# Antibody swaps at the surface of exodeoxyribonuclease 7 small subunit

The target was the exodeoxyribonuclease 7 small subunit of Maridesulfovibrio salexigens.

Target sequence: MTKDNKTFEDRLDRLKAIVSALEKGDLPLEEGVALFKEGQTLSKECATQLEKARNEVKIVTGGEVEDFDVDTEEDTADDS

Starting antibody Fv: VH: QVQLQQSGPRLVRPSQTLSLTCAISGDSISSSSFYWSWIRQSPSRGLEWLGRTYVYSPDLNDYAVSVKSRITVNPDTSRNQFTLQLNSVTPEDTALYYCARDRRESGFGFDNYLAYWGQGTLVTVSS VL: QSALTQPASVSGSPGQSITISCTGTSSDVGYGWTDNWYQQHPDKAPKVLLYEGNKRPSGVSSRFSGSKSGNTASLTISGLQAEDQADYHCSSLASYFLVVFGGGTKLTVL

Nothing here was measured; every structure and outcome is a computed prediction.

## Around Arg14 and Asp10

The first trial was H:Y35N, in CDR-H1, and predicted affinity fell steeply. (H: and L: mark the antibody's heavy and light chains, target residues have no prefix, and each chain is numbered sequentially.) H:Tyr35 had hydrogen-bonded to Arg14, which the much shorter asparagine probably could not reach. The variant could not be placed reliably on the target, so its contacts were unknown. The starting Fv remained the working design, the best so far and the basis for the next swap.

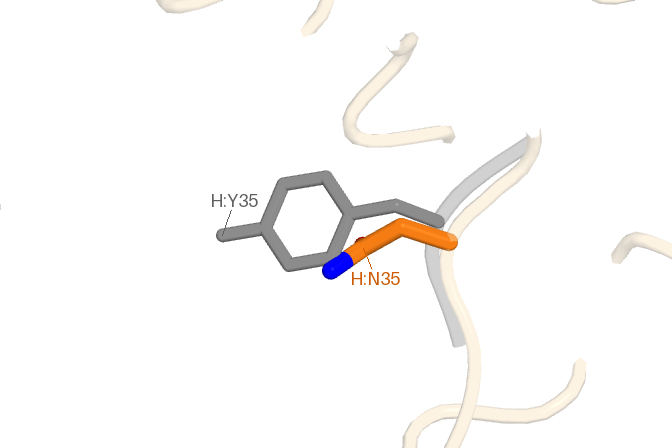
H:Y35N, with the old binder laid onto the new pose, the old side chain gray and the new one orange; target residues, blue in close-ups, are too distant to appear. Only one of the repeated predictions is pictured each time, with dashes for its possible hydrogen bonds; the text goes by what most predictions agree on, which may be fewer bonds.

Predicted affinity also fell with L:S95Y, in CDR-L3. L:Ser95 had rested against Asp10 and hydrogen-bonded to it. Tyrosine carries its hydroxyl at the far end of a large ring, perhaps too far out to make the same bond, though the new pose was too uncertain to tell.

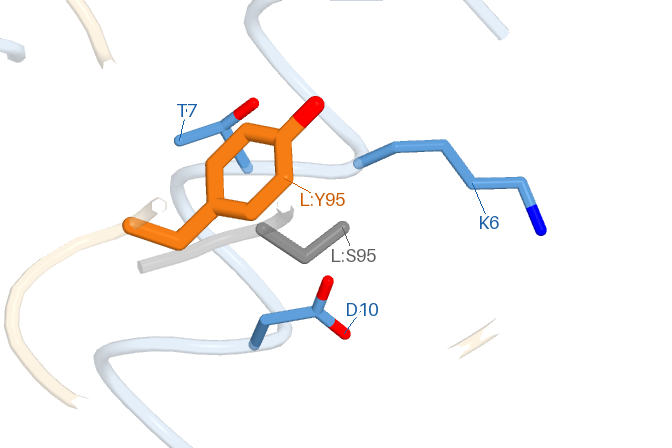
L:S95Y with target residues Lys6, Thr7 and Asp10.

## CDR-H1, CDR-H2 and the surface near Glu31

The CDR-H2 swap H:Y56L lowered predicted affinity. The ring of H:Tyr56 had lain against Leu27 and Pro28, in a target loop, and against Glu31 in the following helix. No dependable pose emerged for leucine, but the result suggested that a branched hydrophobic side chain could not stand in for a broad, flat one.

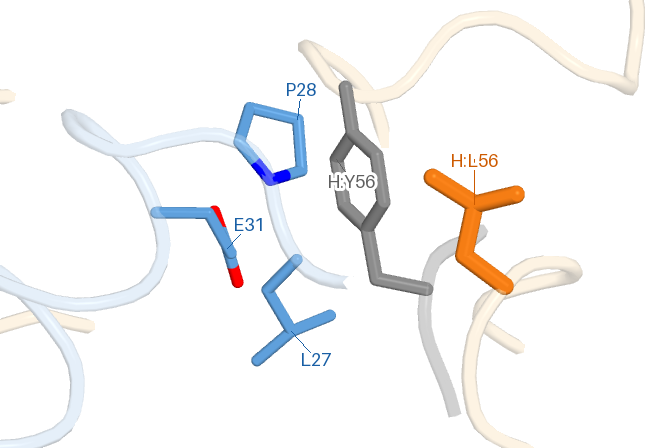
H:Y56L with target residues Leu27, Pro28 and Glu31.

With H:Y56N at the same position, predicted affinity fell far below that of the working design. The pose was again uncertain. Asparagine is small and polar, so it plausibly gave up even the nonpolar contact that leucine could offer Leu27 and Pro28. Tyrosine stayed.

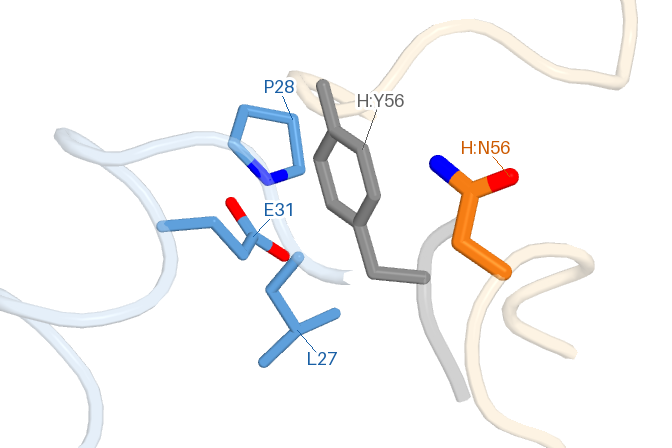
H:Y56N with target residues Leu27, Pro28 and Glu31.

In CDR-H1, H:S33G raised predicted affinity and entered the working design. H:Ser33 had hydrogen-bonded to Glu31 through its backbone, so glycine could keep the bond without a side chain. Its neighbor H:Ser32 now also pressed against Glu31. Glycine's small size and backbone freedom may have let the loop settle closer.

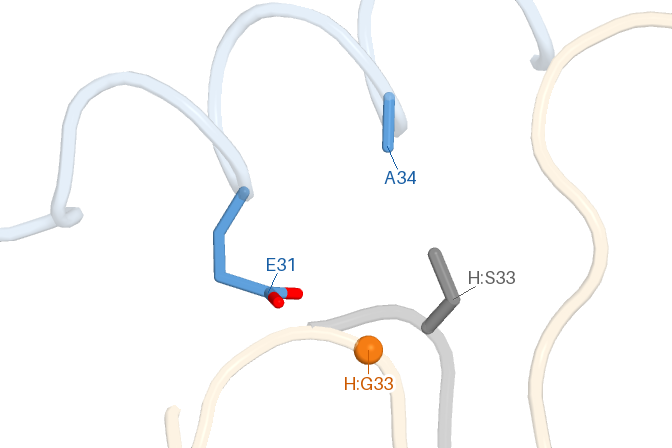
H:S33G with target residues Glu31 and Ala34.

The next trial, H:Y54F in CDR-H2, brought a fall in predicted affinity. Phenylalanine preserved the ring's contact with Glu31 and Leu35 but lacked the hydroxyl that had bonded to Glu31. Elsewhere, H:Leu60 lost Ile18 while H:Phe110 gained Leu42. Since the two side chains differ only by that hydroxyl, its hydrogen bond was the likeliest thing missed.

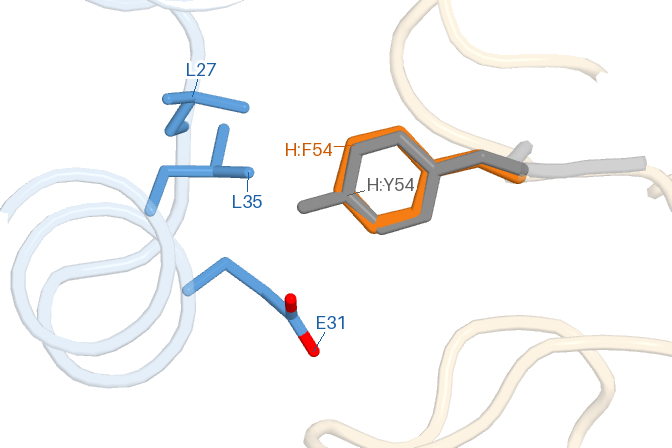
H:Y54F with target residues Leu27, Glu31 and Leu35.

Predicted affinity dropped sharply with H:L60Q, further along CDR-H2. H:Leu60 had nestled among Arg14, Ala17, Ile18 and Leu35, a largely nonpolar patch of helical residues. Burying a polar amide there would probably be costly without hydrogen-bond partners, although the glutamine variant gave no trustworthy pose to confirm this.

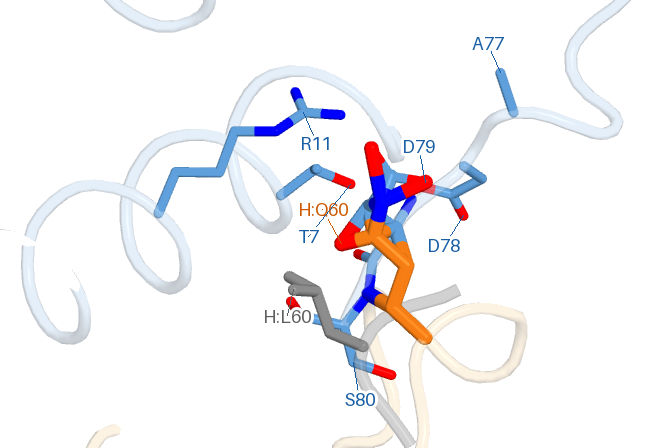
H:L60Q, with the old binder laid onto the new pose, and target residues Thr7, Arg11 and Ala77 to Ser80.

Back in CDR-H1, H:G33Y reduced predicted affinity. Tyrosine kept the backbone bond to Glu31 and added contact with Glu30 and Ala34, while H:Arg104 gained a salt bridge to Glu38. However, H:Ser32 no longer pressed against Glu31, and H:Leu60 lost Ile18. The ring may have prevented the close fit that glycine allowed, a reminder that added contacts need not improve a design.

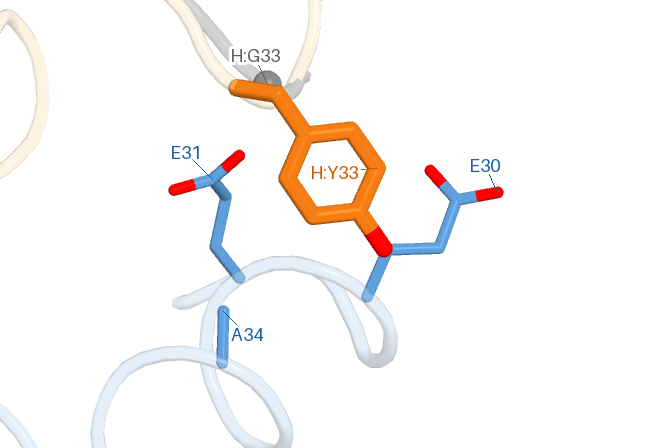
H:G33Y with target residues Glu30, Glu31 and Ala34.

## The CDR3 loops and the edge of CDR-H1

With H:R104H, in CDR-H3, predicted affinity probably fell. H:Arg104 had formed a salt bridge with Glu31, whereas histidine, shorter and mostly uncharged, only grazed Ala34, Leu35 and Glu38. Backbone hydrogen bonds appeared elsewhere, from H:Leu60 to Arg14 and from H:Gly109 to Thr41, but seemingly did not repay the lost charge pairing. Arginine was retained.

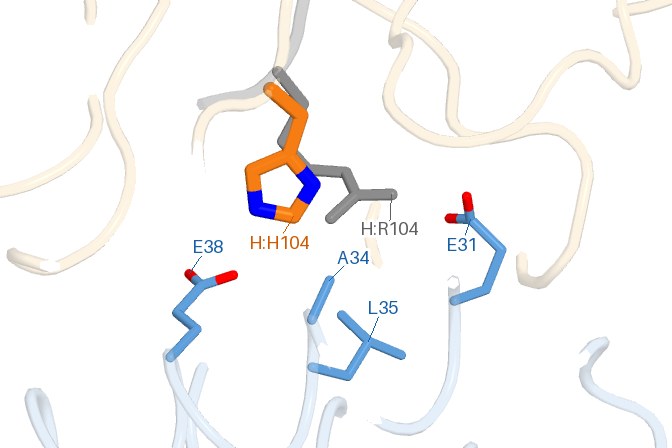
H:R104H with target residues Glu31, Ala34, Leu35 and Glu38.

The CDR-L3 swap L:F97S left predicted affinity about level and was not kept. In the working design L:Phe97 lay against Arg14, which serine hardly reached. The pose shifted, bringing H:Phe108 and H:Phe110 against Thr76 and Ala77 near the target's C terminus. Either the ring contributed little or the new contacts offset its loss.

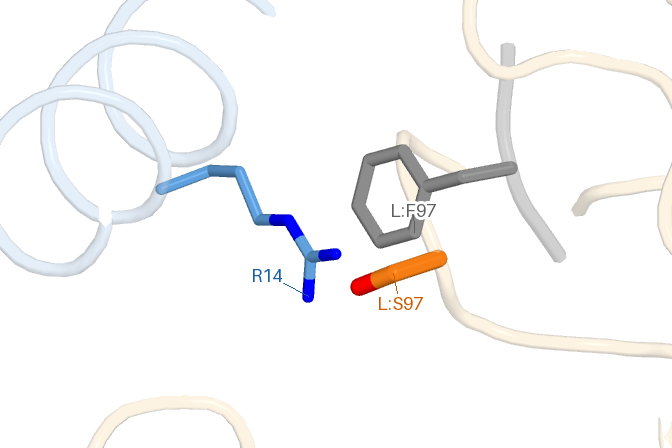
L:F97S with target residue Arg14.

Predicted affinity was essentially unchanged by H:G107N, in CDR-H3. Glycine had only skimmed Lys37, Glu38 and Thr41, and asparagine skimmed Lys37 alone. Neither engaged the target closely, which may explain the tolerance. The working design kept its glycine.

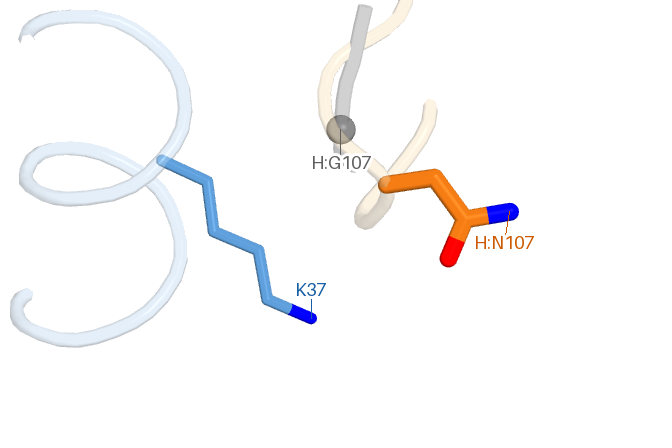
H:G107N with target residue Lys37.

With L:F97T, predicted affinity rose, and the swap was carried forward alongside H:S33G. Unlike serine, threonine maintained close contact with Arg14. H:Leu60 gained a backbone hydrogen bond to Arg14 and L:Tyr96 gained a hydrogen bond to Glu38, although L:Tyr31 lost its bond to Glu45. A compact, branched side chain may have been enough to hold Arg14 while leaving its neighbors more room than phenylalanine did.

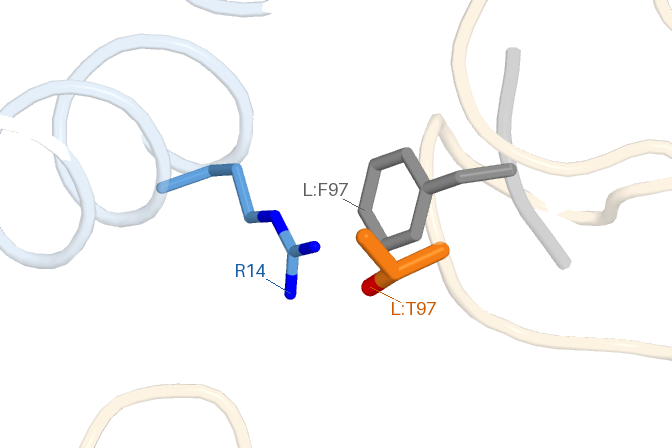
L:F97T with target residue Arg14.

H:S32T, in CDR-H1, made no real difference to predicted affinity and was set aside. Serine had hydrogen-bonded to both Glu30 and Glu31. Threonine bonded only to Glu30 but, with its extra methyl group, lay against Pro28 and Glu31 as well. The exchange of polar contact for packing appeared roughly even.

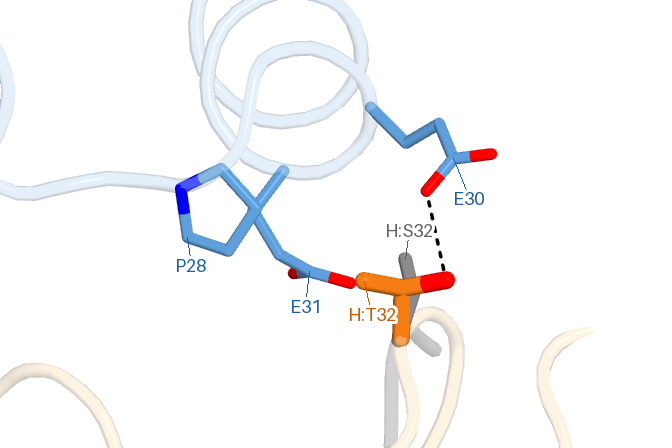
H:S32T with target residues Pro28, Glu30 and Glu31.

A rise in predicted affinity followed L:S95H, in CDR-L3, and histidine joined the working design. It preserved serine's hydrogen bond to Asp10 and also rested against that residue, while L:Tyr31 regained its bond to Glu45. Histidine's ring is smaller than tyrosine's and carries its own hydrogen-bond donor, which may be why it suited a position where tyrosine, tried in the starting design, had not.

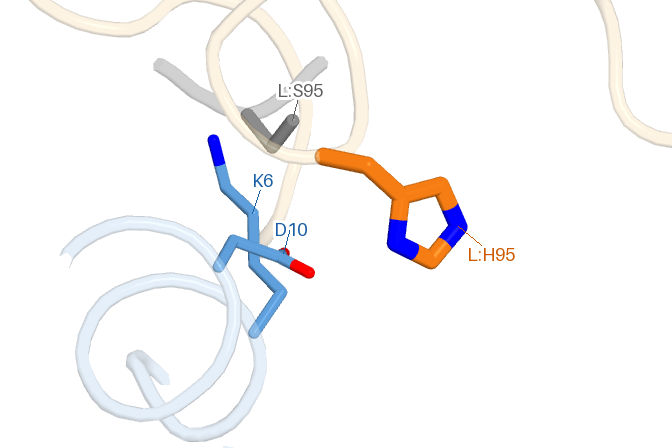
L:S95H with target residues Lys6 and Asp10.

## CDR-L1 and the target's N terminus

Predicted affinity fell with L:S27Q. Serine had been at the fringe of Lys3 and Asp4, and the longer glutamine hydrogen-bonded to Asp4. At the same time, L:His95 left Asp10 for Thr7, and L:Tyr31 lost contact with Arg11. The new bond at the rim seemed to come at the expense of more useful interactions.

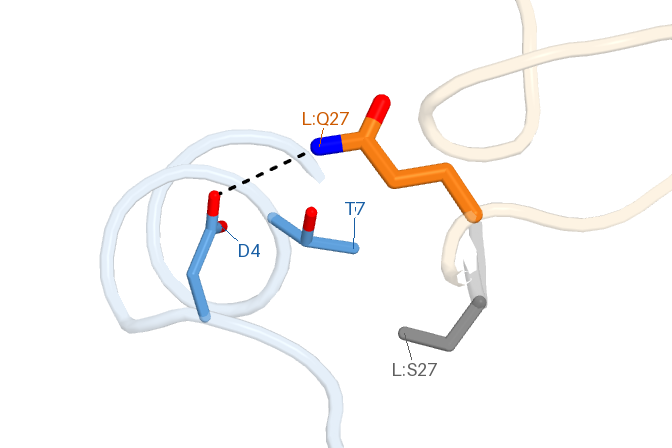
L:S27Q, with the old binder laid onto the new pose, and target residues Asp4 and Thr7.

The adjacent swap, L:D28A, likewise lowered predicted affinity. L:Asp28 had made no consistent contact with the target, whereas alanine touched Lys3. Yet H:Tyr35 lost its bond to Arg14, and L:Tyr31 lost both its contact with Arg11 and its bond to Glu45. The aspartate may have mattered indirectly, perhaps by shaping the loop, and it stayed.

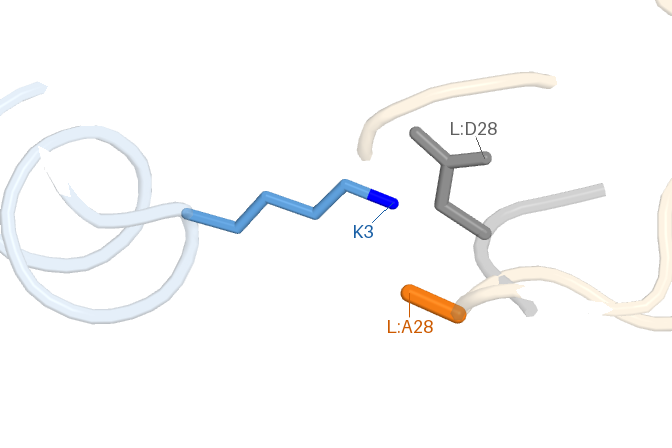
L:D28A, with the old binder laid onto the new pose, and target residue Lys3.

## Along the target's helices

Predicted affinity held steady with H:F108K, in CDR-H3. Phenylalanine had only brushed Thr41, and lysine made a backbone hydrogen bond to it, with no salt bridge for its new charge. H:Asp59 gained a bond to Ser20 while L:Tyr31 lost its bond to Glu45. These changes apparently balanced, and the swap was not adopted.

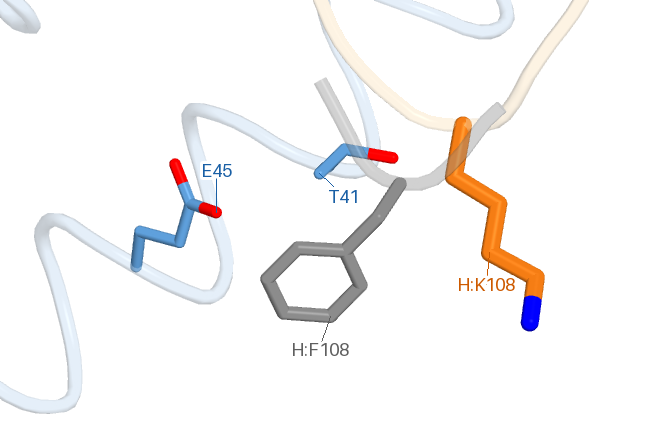
H:F108K with target residues Thr41 and Glu45.

In CDR-L3, L:Y96K sent predicted affinity down. L:Tyr96 had spread across Arg11, Arg14, Glu38 and Leu42 and hydrogen-bonded to Glu38. Lysine kept Leu42 and formed a salt bridge with Glu45, but put its positive charge near Arg11. The pose shifted, and L:His95 lost its bond to Asp10. A neutral aromatic side chain probably suited this mix of charges better.

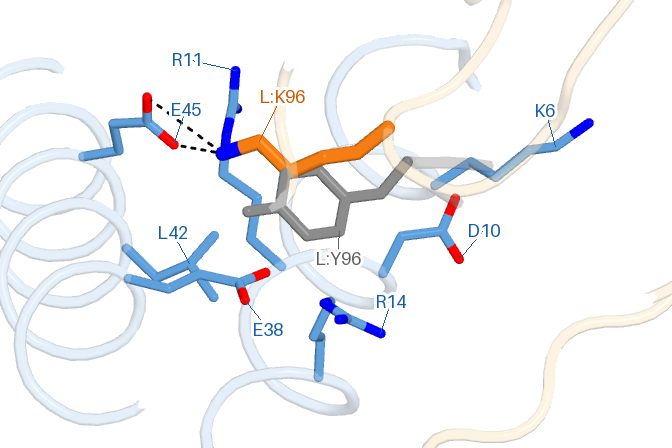
L:Y96K with target residues including Arg11, Arg14, Glu38, Leu42 and Glu45.

The CDR-H2 swap H:D59A left predicted affinity much as it was. Aspartate had made only glancing contact with Ala17, Ser20 and Lys24, and alanine just reached Ala17. The acidic group seemed to contribute little, and the working design stood.

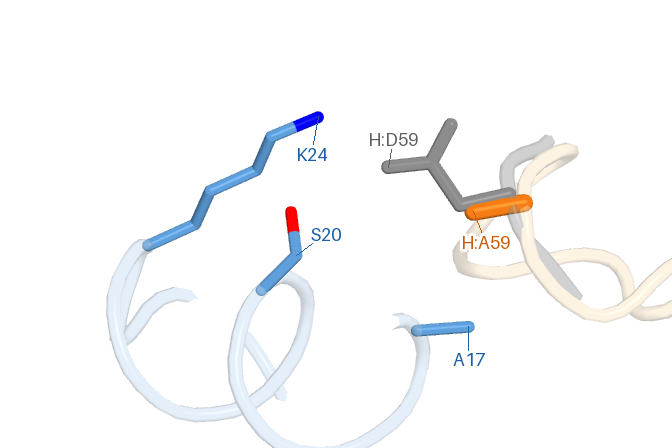
H:D59A with target residues Ala17, Ser20 and Lys24.

## The interface as a whole

The best design combined H:S33G/L:S95H/L:F97T. Its predicted affinity was far above that of the starting Fv, and its interface was modelled with moderate confidence.

Final design: VH: QVQLQQSGPRLVRPSQTLSLTCAISGDSISSSGFYWSWIRQSPSRGLEWLGRTYVYSPDLNDYAVSVKSRITVNPDTSRNQFTLQLNSVTPEDTALYYCARDRRESGFGFDNYLAYWGQGTLVTVSS VL: QSALTQPASVSGSPGQSITISCTGTSSDVGYGWTDNWYQQHPDKAPKVLLYEGNKRPSGVSSRFSGSKSGNTASLTISGLQAEDQADYHCSSLAHYTLVVFGGGTKLTVL

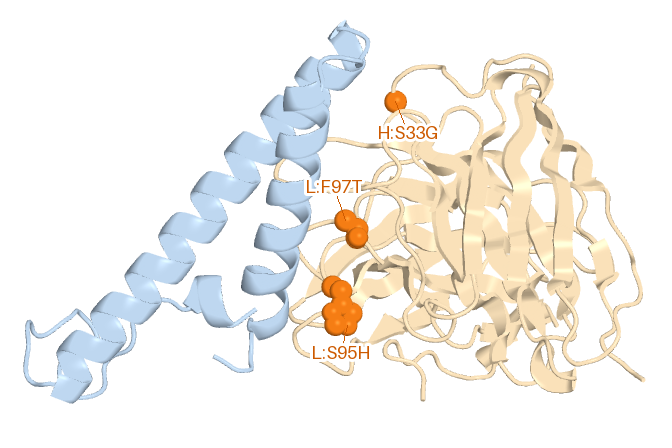
The final complex, with the target pale blue, the binder pale orange and the side chains that differ from the start as orange spheres.

The predictions favored a binder that surrounded Glu31 with polar partners: the hydroxyls of H:Tyr54 and H:Ser32, the backbone of a small H:Gly33 and, probably, the positive charge of H:Arg104. Beside these, they favored an aromatic H:Tyr56 against Leu27 and Pro28, and a hydrophobic H:Leu60 against Ala17, Ile18 and Leu35.

Arg14 was the other center of the modelled interface, held by a hydrogen bond from H:Tyr35 and contact with the compact L:Thr97. It also met H:Phe110 and formed a salt bridge with H:Asp62, though neither position was varied. Nearby, the predictions preferred a modest ring able to hydrogen-bond to Asp10, as in L:His95, and a neutral aromatic spanning Arg11 to Leu42, as in L:Tyr96.

They weighed most heavily against polar amides in place of H:Tyr35, H:Tyr56 or H:Leu60. They also disfavored tyrosine at H:33 or L:95, lysine at L:96, and CDR-L1 swaps that gained contact with the N terminus while loosening it elsewhere. The swaps tried at H:32, H:59, H:107 and H:108 were tolerated but offered no predicted gain.